# Mutating a nanobody against an actinomycete helix-turn-helix protein

The target was a helix-turn-helix domain-containing protein from Actinomycetes, possibly one domain of a larger chain. The binding site lay mostly on helices, with a short stretch of loop, and combined hydrophobic surface with charged and polar side chains.

Target sequence: MSAIPLPQIGAVPVERGDAARNRVLLLDAAALLVAERGVDAVTMDAVACRAGVGKGTVFRRFGNRSGLMQALLDHTERELQQAFMFGPPPLGPGAPPIERLIAFGRARIAMVEVQGEVLRAAENAPEYRFGGPARALGIAHVIGLLRGAGVEGDLDLLASALLAPLEASLVLHQVRDLGMTTERLAAGWEDLARRVTRC

Starting nanobody: EVQLVESGGGLVQAGGSLRLFCAASGFLLKDANTAWLRQAPGKRREWVALISQDGIIIYADSVKDRFTISRDNAKNTVSLQMNSLKPEDTAIYFCARYDIDSPPLWGQGTQVTVSS

The predicted pose of the binder on its target:
Amino acid sequence: MSAIPLPQIGAVPVERGDAARNRVLLLDAAALLVAERGVDAVTMDAVACRAGVGKGTVFRRFGNRSGLMQALLDHTERELQQAFMFGPPPLGPGAPPIERLIAFGRARIAMVEVQGEVLRAAENAPEYRFGGPARALGIAHVIGLLRGAGVEGDLDLLASALLAPLEASLVLHQVRDLGMTTERLAAGWEDLARRVTRC
Amino acid sequence: EVQLVESGGGLVQAGGSLRLFCAASGFLLKDANTAWLRQAPGKRREWVALISQDGIIIYADSVKDRFTISRDNAKNTVSLQMNSLKPEDTAIYFCARYDIDSPPLWGQGTQVTVSS
Repeated sequence: MSAIPLPQIGAVPVERGDAARNRVLLLDAAALLVAERGVDAVTMDAVACRAGVGKGTVFRRFGNRSGLMQALLDHTERELQQAFMFGPPPLGPGAPPIERLIAFGRARIAMVEVQGEVLRAAENAPEYRFGGPARALGIAHVIGLLRGAGVEGDLDLLASALLAPLEASLVLHQVRDLGMTTERLAAGWEDLARRVTRC
Repeated sequence: EVQLVESGGGLVQAGGSLRLFCAASGFLLKDANTAWLRQAPGKRREWVALISQDGIIIYADSVKDRFTISRDNAKNTVSLQMNSLKPEDTAIYFCARYDIDSPPLWGQGTQVTVSS
């Protein structure tokens, strides 16, 4: 995997609302389990054990593993958004647009196991669709990077075209069925990004 | 010379509404990505709404359907209409220019307090 891991869940100061603190604590525990052992290690029991709470607390907060994984994806996407808007370079401001674009795709590839697990686990929850807020923010960000790199043309279509190979179902297929490493996918993304931004 | 100034904060009862304003000087908001962020006591600053240079509008899930961001190019302002306010919305609200090439430009912030 690239040197840019999923954004670390920031230090959460002691809060006055127990419900909000417990949610973040549980999602921090889940994110660490993914980082240490992969997405399959994330179970209601494992999260409870890691967070030092009873299983009933996890169940009441998230319902089931599908609800937990959806919340983890939402949390991970929000951390990525904070990172690419306001975090340190190269993902955040302070690096050339091309380097930020490369880092963006690497971060998206790193999220693929959580994304794939949500798609699989939420098959009976049809509310999630393309065009949600996270995708819209990603599109806006990529349009801005293309513009900053001096790319001309239909930037909306180009941004959509660049996001297509980062689609979770495709990336999962490449990794799981075709045996590609995430390093190979990240290198391919870098090559694509450099070709699109070259005049 | 280049700055953002927030206004419109205050104390409001839960369920009430407030409208925040962000006025820019030294640059045009229509040429920039603008975000509203908030920082609750003991928490890090988090974005809640964004309007891109191209007019794409995005909300955090916690404020979706309650907050509305808009831009007035003639007045060079961005506003945030906040409805159905909850005590959890209590925070200092900041306007920021979200830049591709440089760190964000921040305003000084305006306090919003929602009493239960």

Residues are numbered sequentially along each chain, not by an antibody scheme, and all mutations were in the binder. Every structure and every effect on binding here was a computer prediction, not a measurement.

The starting nanobody made much of its contact through its framework. Binder L37 and W106 rested on target F86, while binder W47 lay against target Q81, Q82, M85 and L137. Binder R44 and E46 formed salt bridges with target E79 and R78, respectively. Of the binder's variable loops, CDR2 met the target around P133 and L137, and CDR3 reached target M85, F86, R100, G144 and L145.

Each trial was made from, and compared with, the baseline: the best design up to that point, initially the starting nanobody.

## Trial 1: Y98S/I100V/D101Y

Y98S/I100V/D101Y was expected to reduce affinity and was not kept. In CDR3, Y98 had packed against target M85 and hydrogen-bonded to target H141, whereas serine only grazed the surface. The pose shifted, with binder V100 retaining a backbone hydrogen bond to target R100 and binder Y101 bonding to the backbone of target G148. No single mutation could be blamed from this trial alone.

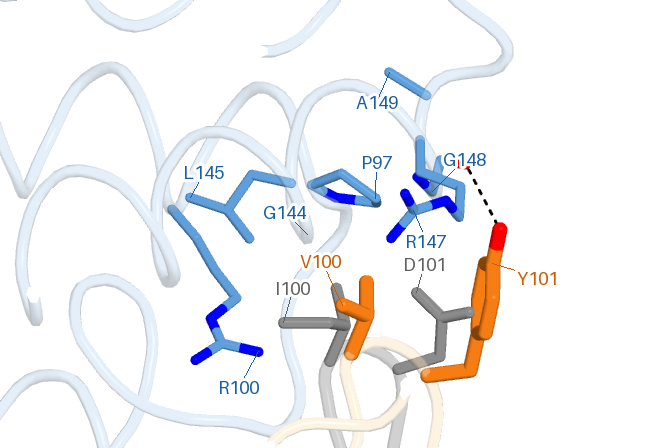
I100V and D101Y near target P97, R100, G144 and G148, with old side chains in gray, new ones in orange and target residues in blue. These views use one predicted model apiece and draw its polar contacts as dashes; the text follows the consensus of the predictions, so the two can differ.

## Trial 2: D101Y

D101Y alone was computed to be strongly unfavorable and was discarded. This CDR3 aspartate had only brushed target P97, yet with tyrosine the binder could not be placed reliably. So little contact did not explain so large a loss. The bulky ring may have been harder to accommodate without the smaller neighbors it had in trial 1.

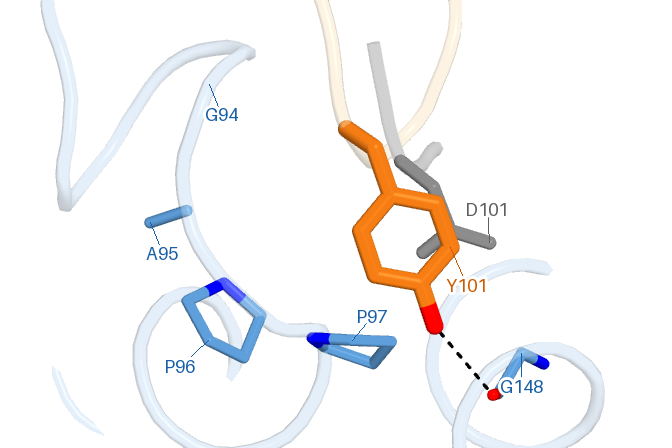
D101Y beside target G94 through P97 and G148.

## Trial 3: I58V

I58V left predicted affinity essentially unchanged, and the baseline stood. Valine, one carbon smaller than isoleucine, covered the same target residues from CDR2: P133, A136 and L137. Elsewhere, binder D61 came to rest against target D74. In this pose the extra carbon appeared dispensable.

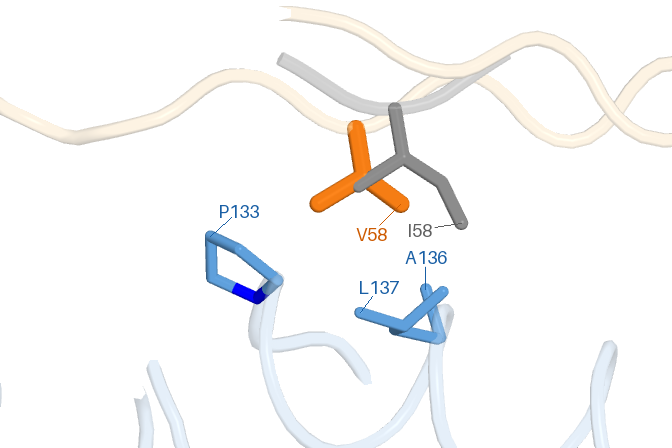
I58V with target P133, A136 and L137.

## Trial 4: L50T

L50T was predicted to destabilize the complex severely, so leucine stayed. This CDR2 residue had lain against target L137, and the mutant had no dependable pose. Threonine is shorter and more polar, so it probably could not supply the same hydrophobic packing.

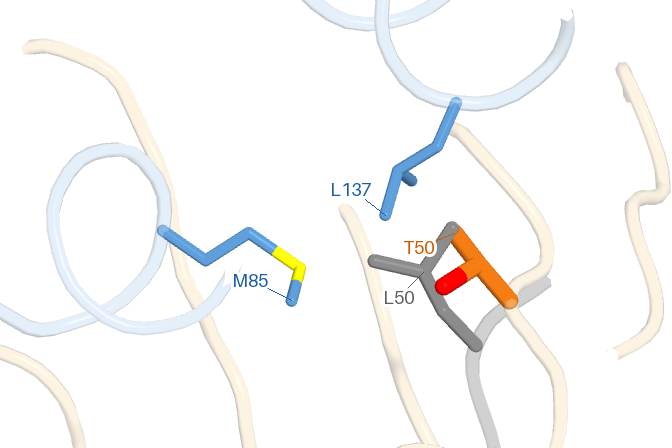
L50T with target M85 and L137.

## Trial 5: I56L/I58Q/I100V

I56L/I58Q/I100V was expected to enhance affinity and became the baseline. In CDR2, I56 had only skimmed the target, but L56 settled onto target A136 and L137. Binder Q58 gave up those two residues, stayed against target P133 and added a hydrogen bond to its backbone. A glutamine amide can donate to a backbone carbonyl, which an isoleucine side chain cannot. In CDR3, V100 preserved the contacts of I100.

The pose also moved. Binder L50 gained target M85, while binder W47 lost its hydrogen bond to target Q81 and its contact with target L137. The CDR2 changes offered a plausible explanation, but the credit belonged to the three mutations together.

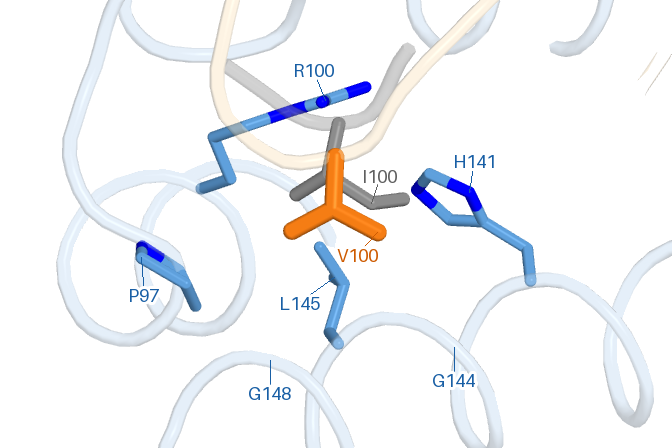
I100V among target P97, R100, G144 and L145.

## Trial 6: Y98S

Y98S was heavily disfavored by the calculation and was dropped. In the baseline, the CDR3 tyrosine lay against target M85 and F86; with serine, no convincing binding mode emerged. Methionine and phenylalanine are good partners for an aromatic ring, and serine was probably too small to replace it.

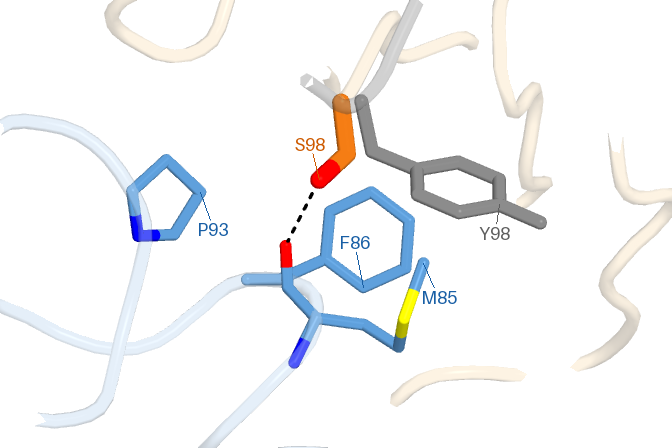
Y98S with target M85, F86 and P93.

## Trial 7: L50R/L56D/D101Q

L50R/L56D/D101Q was expected to reduce affinity sharply and was rejected. Binder L50 had covered target M85 and L137, and binder L56 target A136 and L137, while D101 in CDR3 made only glancing contact. The variant could not be positioned with confidence. Putting charges against hydrophobic surface likely carried a cost, since they must shed water to fit, but the mutations were not tested separately.

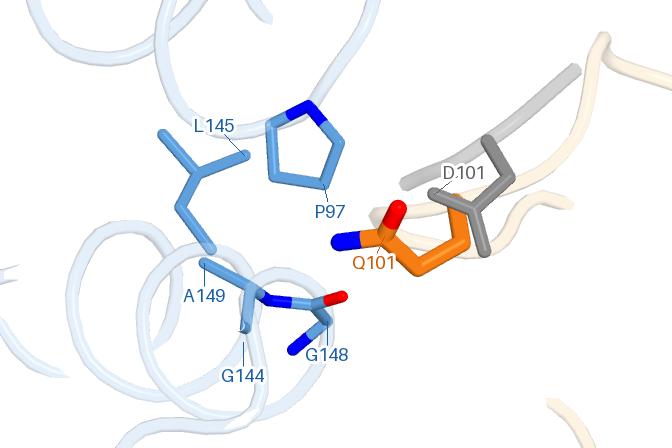
D101Q near target P97, G144, L145 and G148, with the variant laid onto the earlier design's pose.

## Trial 8: D54W

D54W was computed to be highly unfavorable and was not retained. This CDR2 aspartate had formed a salt bridge with target R147 in the starting design, but had no consistent partner in the current baseline. Tryptophan nevertheless left the binder without a reliable pose, a result the contacts did not explain.

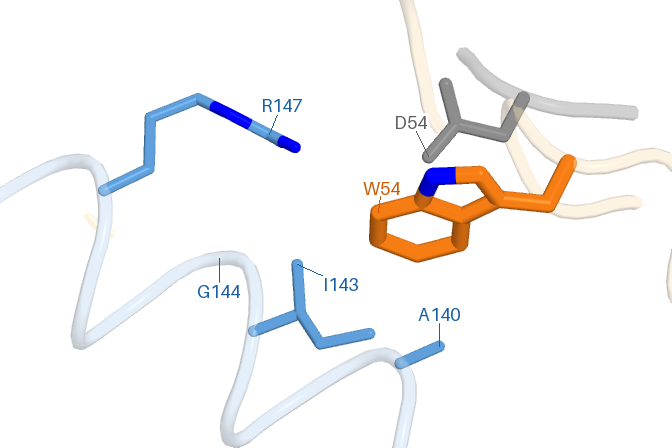
D54W near target A140, I143, G144 and R147.

## Trial 9: Q58V/Y98S/P103Y

Q58V/Y98S/P103Y was predicted to destabilize the complex, and the baseline held. In a shifted pose, binder V58 touched target P133 and L137 but lacked the glutamine's hydrogen bond. Binder S98 kept target F86 and lost M85. In CDR3, P103 had grazed target P93, and Y103 leaned on target G94. That new packing apparently did not offset the losses.

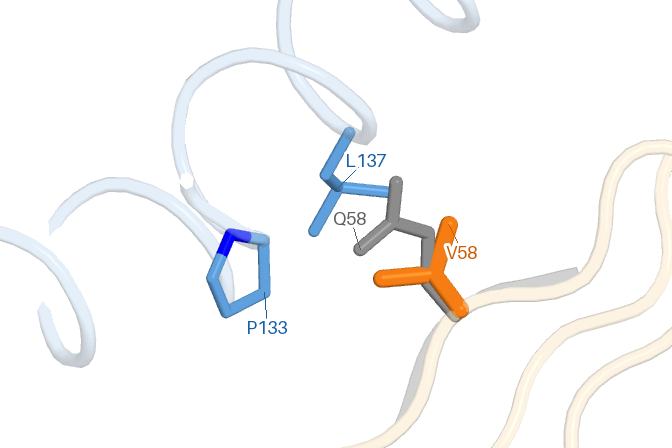
Q58V with target P133 and L137, with the old binder laid onto the new pose.

## Trial 10: S52L

S52L was favored by the calculation and joined the trial 5 mutations in the baseline. The CDR2 serine had no lasting contact with the target, whereas leucine lightly touched target L137 and A140. It may have extended the hydrophobic surface formed by binder L50 and L56, although such faint contact explained the gain only in part.

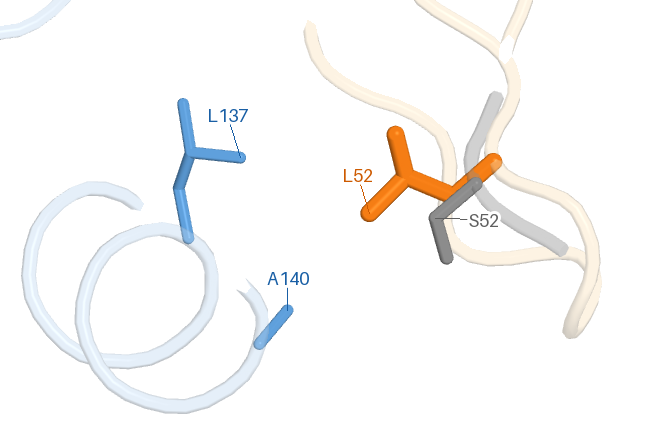
S52L with target L137 and A140.

## Trial 11: Q53A/Q58V/Y98S

Q53A/Q58V/Y98S was computed to be unfavorable and was set aside. Position 53 in CDR2 had no regular partner before or after. Binder V58 again lacked the hydrogen bond to target P133, and binder S98 no longer packed against target M85. The pose shifted, and a baseline salt bridge between binder D61 and target R23 disappeared. Any of these losses could have contributed.

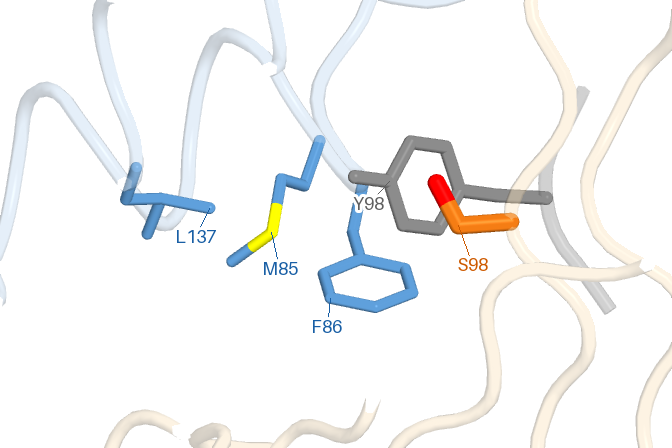
Y98S with target M85, F86 and L137.

## Trial 12: A35L/Q58M/S102E

The calculation disfavored A35L/Q58M/S102E, so none was carried forward. In CDR1, L35 met target F86 as alanine had, and position 102 in CDR3 remained marginal. Binder M58 spread over target P133, A134 and L137 without the hydrogen bond.

As the pose changed, binder W47, L50 and Y98 lost packing against target Q82, M85 and F86, respectively. The larger residue at 35 may have crowded its neighbors, but its effect was not isolated.

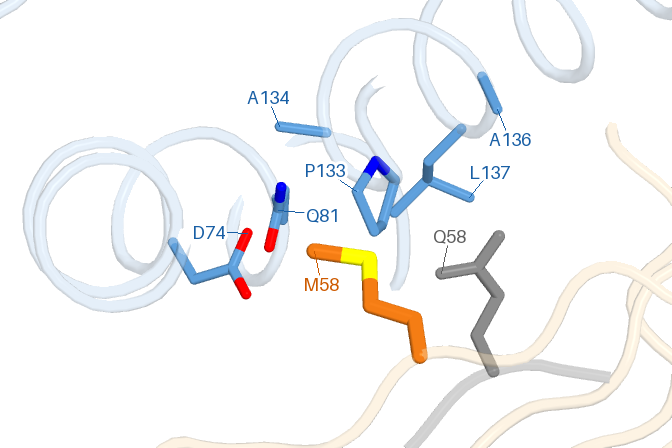
Q58M near target P133, A134, A136 and L137.

## Trial 13: Q58V

Q58V alone was expected to reduce affinity greatly, and glutamine stayed. Valine lost both the hydrogen bond and the packing at target P133, sitting on target A136 and L137 instead. The binder shifted and gained some packing elsewhere, but its W47 lost backbone hydrogen bonds to target R78 and Q82, and its A35 left target F86.

Valine had been an adequate substitute for isoleucine in trial 3, where there was no side-chain hydrogen bond to lose. The contrast suggested that Q58 helped hold the newer pose in register.

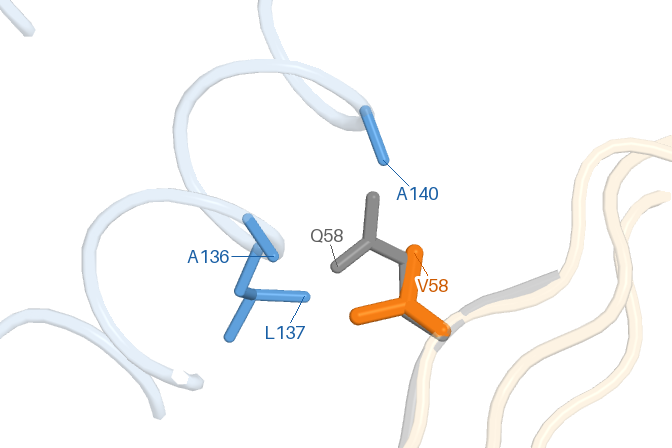
Q58V near target A136, L137 and A140, with the old binder laid onto the new pose.

## Trial 14: L56Q

L56Q was predicted to destabilize the complex and was not adopted. The CDR2 leucine had rested on target A136, which glutamine scarcely reached. An alanine methyl group offers an amide no hydrogen-bonding partner, so leucine was probably the better match.

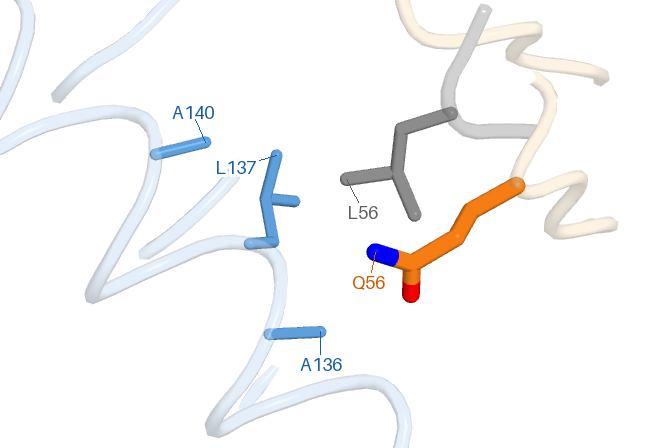
L56Q with target A136, L137 and A140.

## Trial 15: D99E

D99E was computed to be about neutral, and the baseline kept aspartate. Both CDR3 residues made a backbone hydrogen bond with target R100. Lengthening the side chain while preserving its charge seemed to matter little to that interaction.

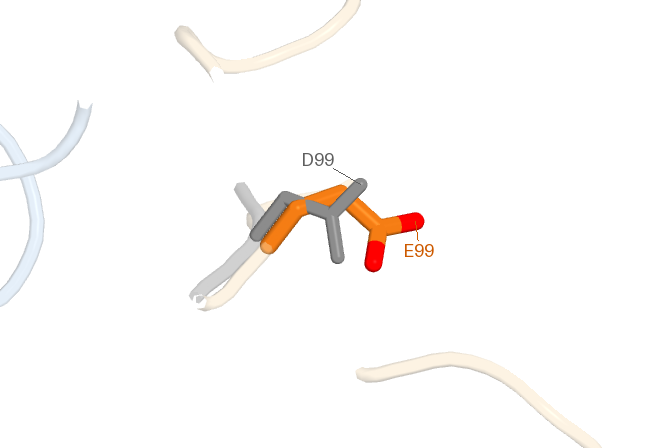
D99E, with no target residue close enough to be drawn.

## Trial 16: Q58V/Y98S/D99R

Q58V/Y98S/D99R was expected to reduce affinity and was discarded. Binder V58 lost the hydrogen bond to target P133, binder R99 lost the one to target R100, and binder S98 only brushed target M85 and F86. In the shifted pose, framework R45 and W47 also lost contacts around target Q82.

Repulsion between the two arginines at binder 99 and target 100 may have contributed. Still, the predicted loss was smaller than for Q58V alone, so the effects did not simply add.

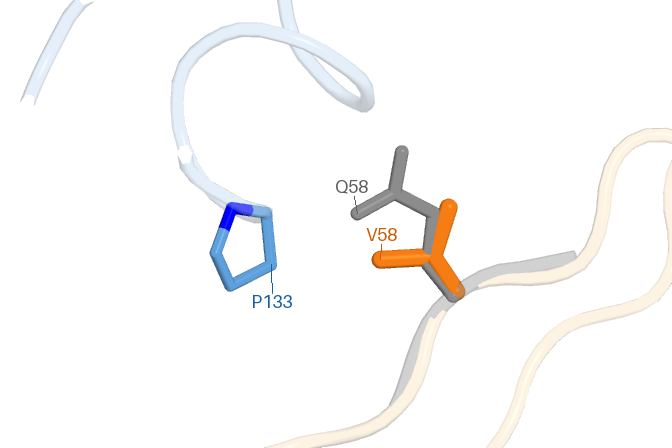
Q58V beside target P133, with the old binder laid onto the new pose.

## The final design: S52L/I56L/I58Q/I100V

The best design was the one reached in trial 10. It was computed to be far more favorable than the start, although confidence in its predicted interface was only moderate.

Final nanobody: EVQLVESGGGLVQAGGSLRLFCAASGFLLKDANTAWLRQAPGKRREWVALILQDGLIQYADSVKDRFTISRDNAKNTVSLQMNSLKPEDTAIYFCARYDVDSPPLWGQGTQVTVSS

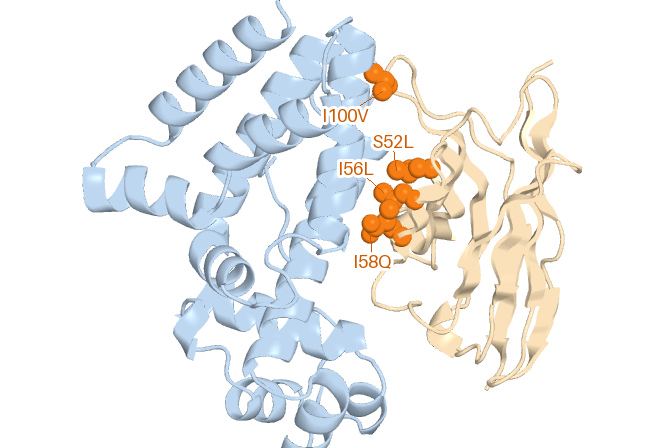
The whole final complex, with the target in pale blue, the binder in pale orange and side chains that differ from the start as orange spheres.

## What this target wants from a binder

The predictions favored hydrophobic and aromatic cover for target M85 and F86, supplied by binder A35, L37, W47, L50, Y98, P104 and W106. Single mutations supported leucine at 50 and tyrosine at 98; the other roles were inferred from contacts. Near target A136, L137 and A140, the calculation preferred leucines at binder 52 and 56 to the polar alternatives tried.

The favored design also had well-placed polar contacts. Glutamine at binder 58 bonded to the backbone of target P133. Backbone hydrogen bonds joined binder R45 and W47 to the target helix bearing R78 and Q82, and binder D99 and V100 to target R100. Either acidic residue served at binder 99, and the small hydrophobic V100 sat against target P97, G144 and L145. Binder R44, E46 and D61 made salt bridges, though these positions were never mutated.

The predictions argued against small polar residues at binder 50 and 98, replacing Q58 with a nonpolar side chain, and bulky aromatics at binder 54 and 101, even though those positions made little contact. Charges at binder 50 and 56 and arginine at 99 were also disfavored, but were tested only in combinations.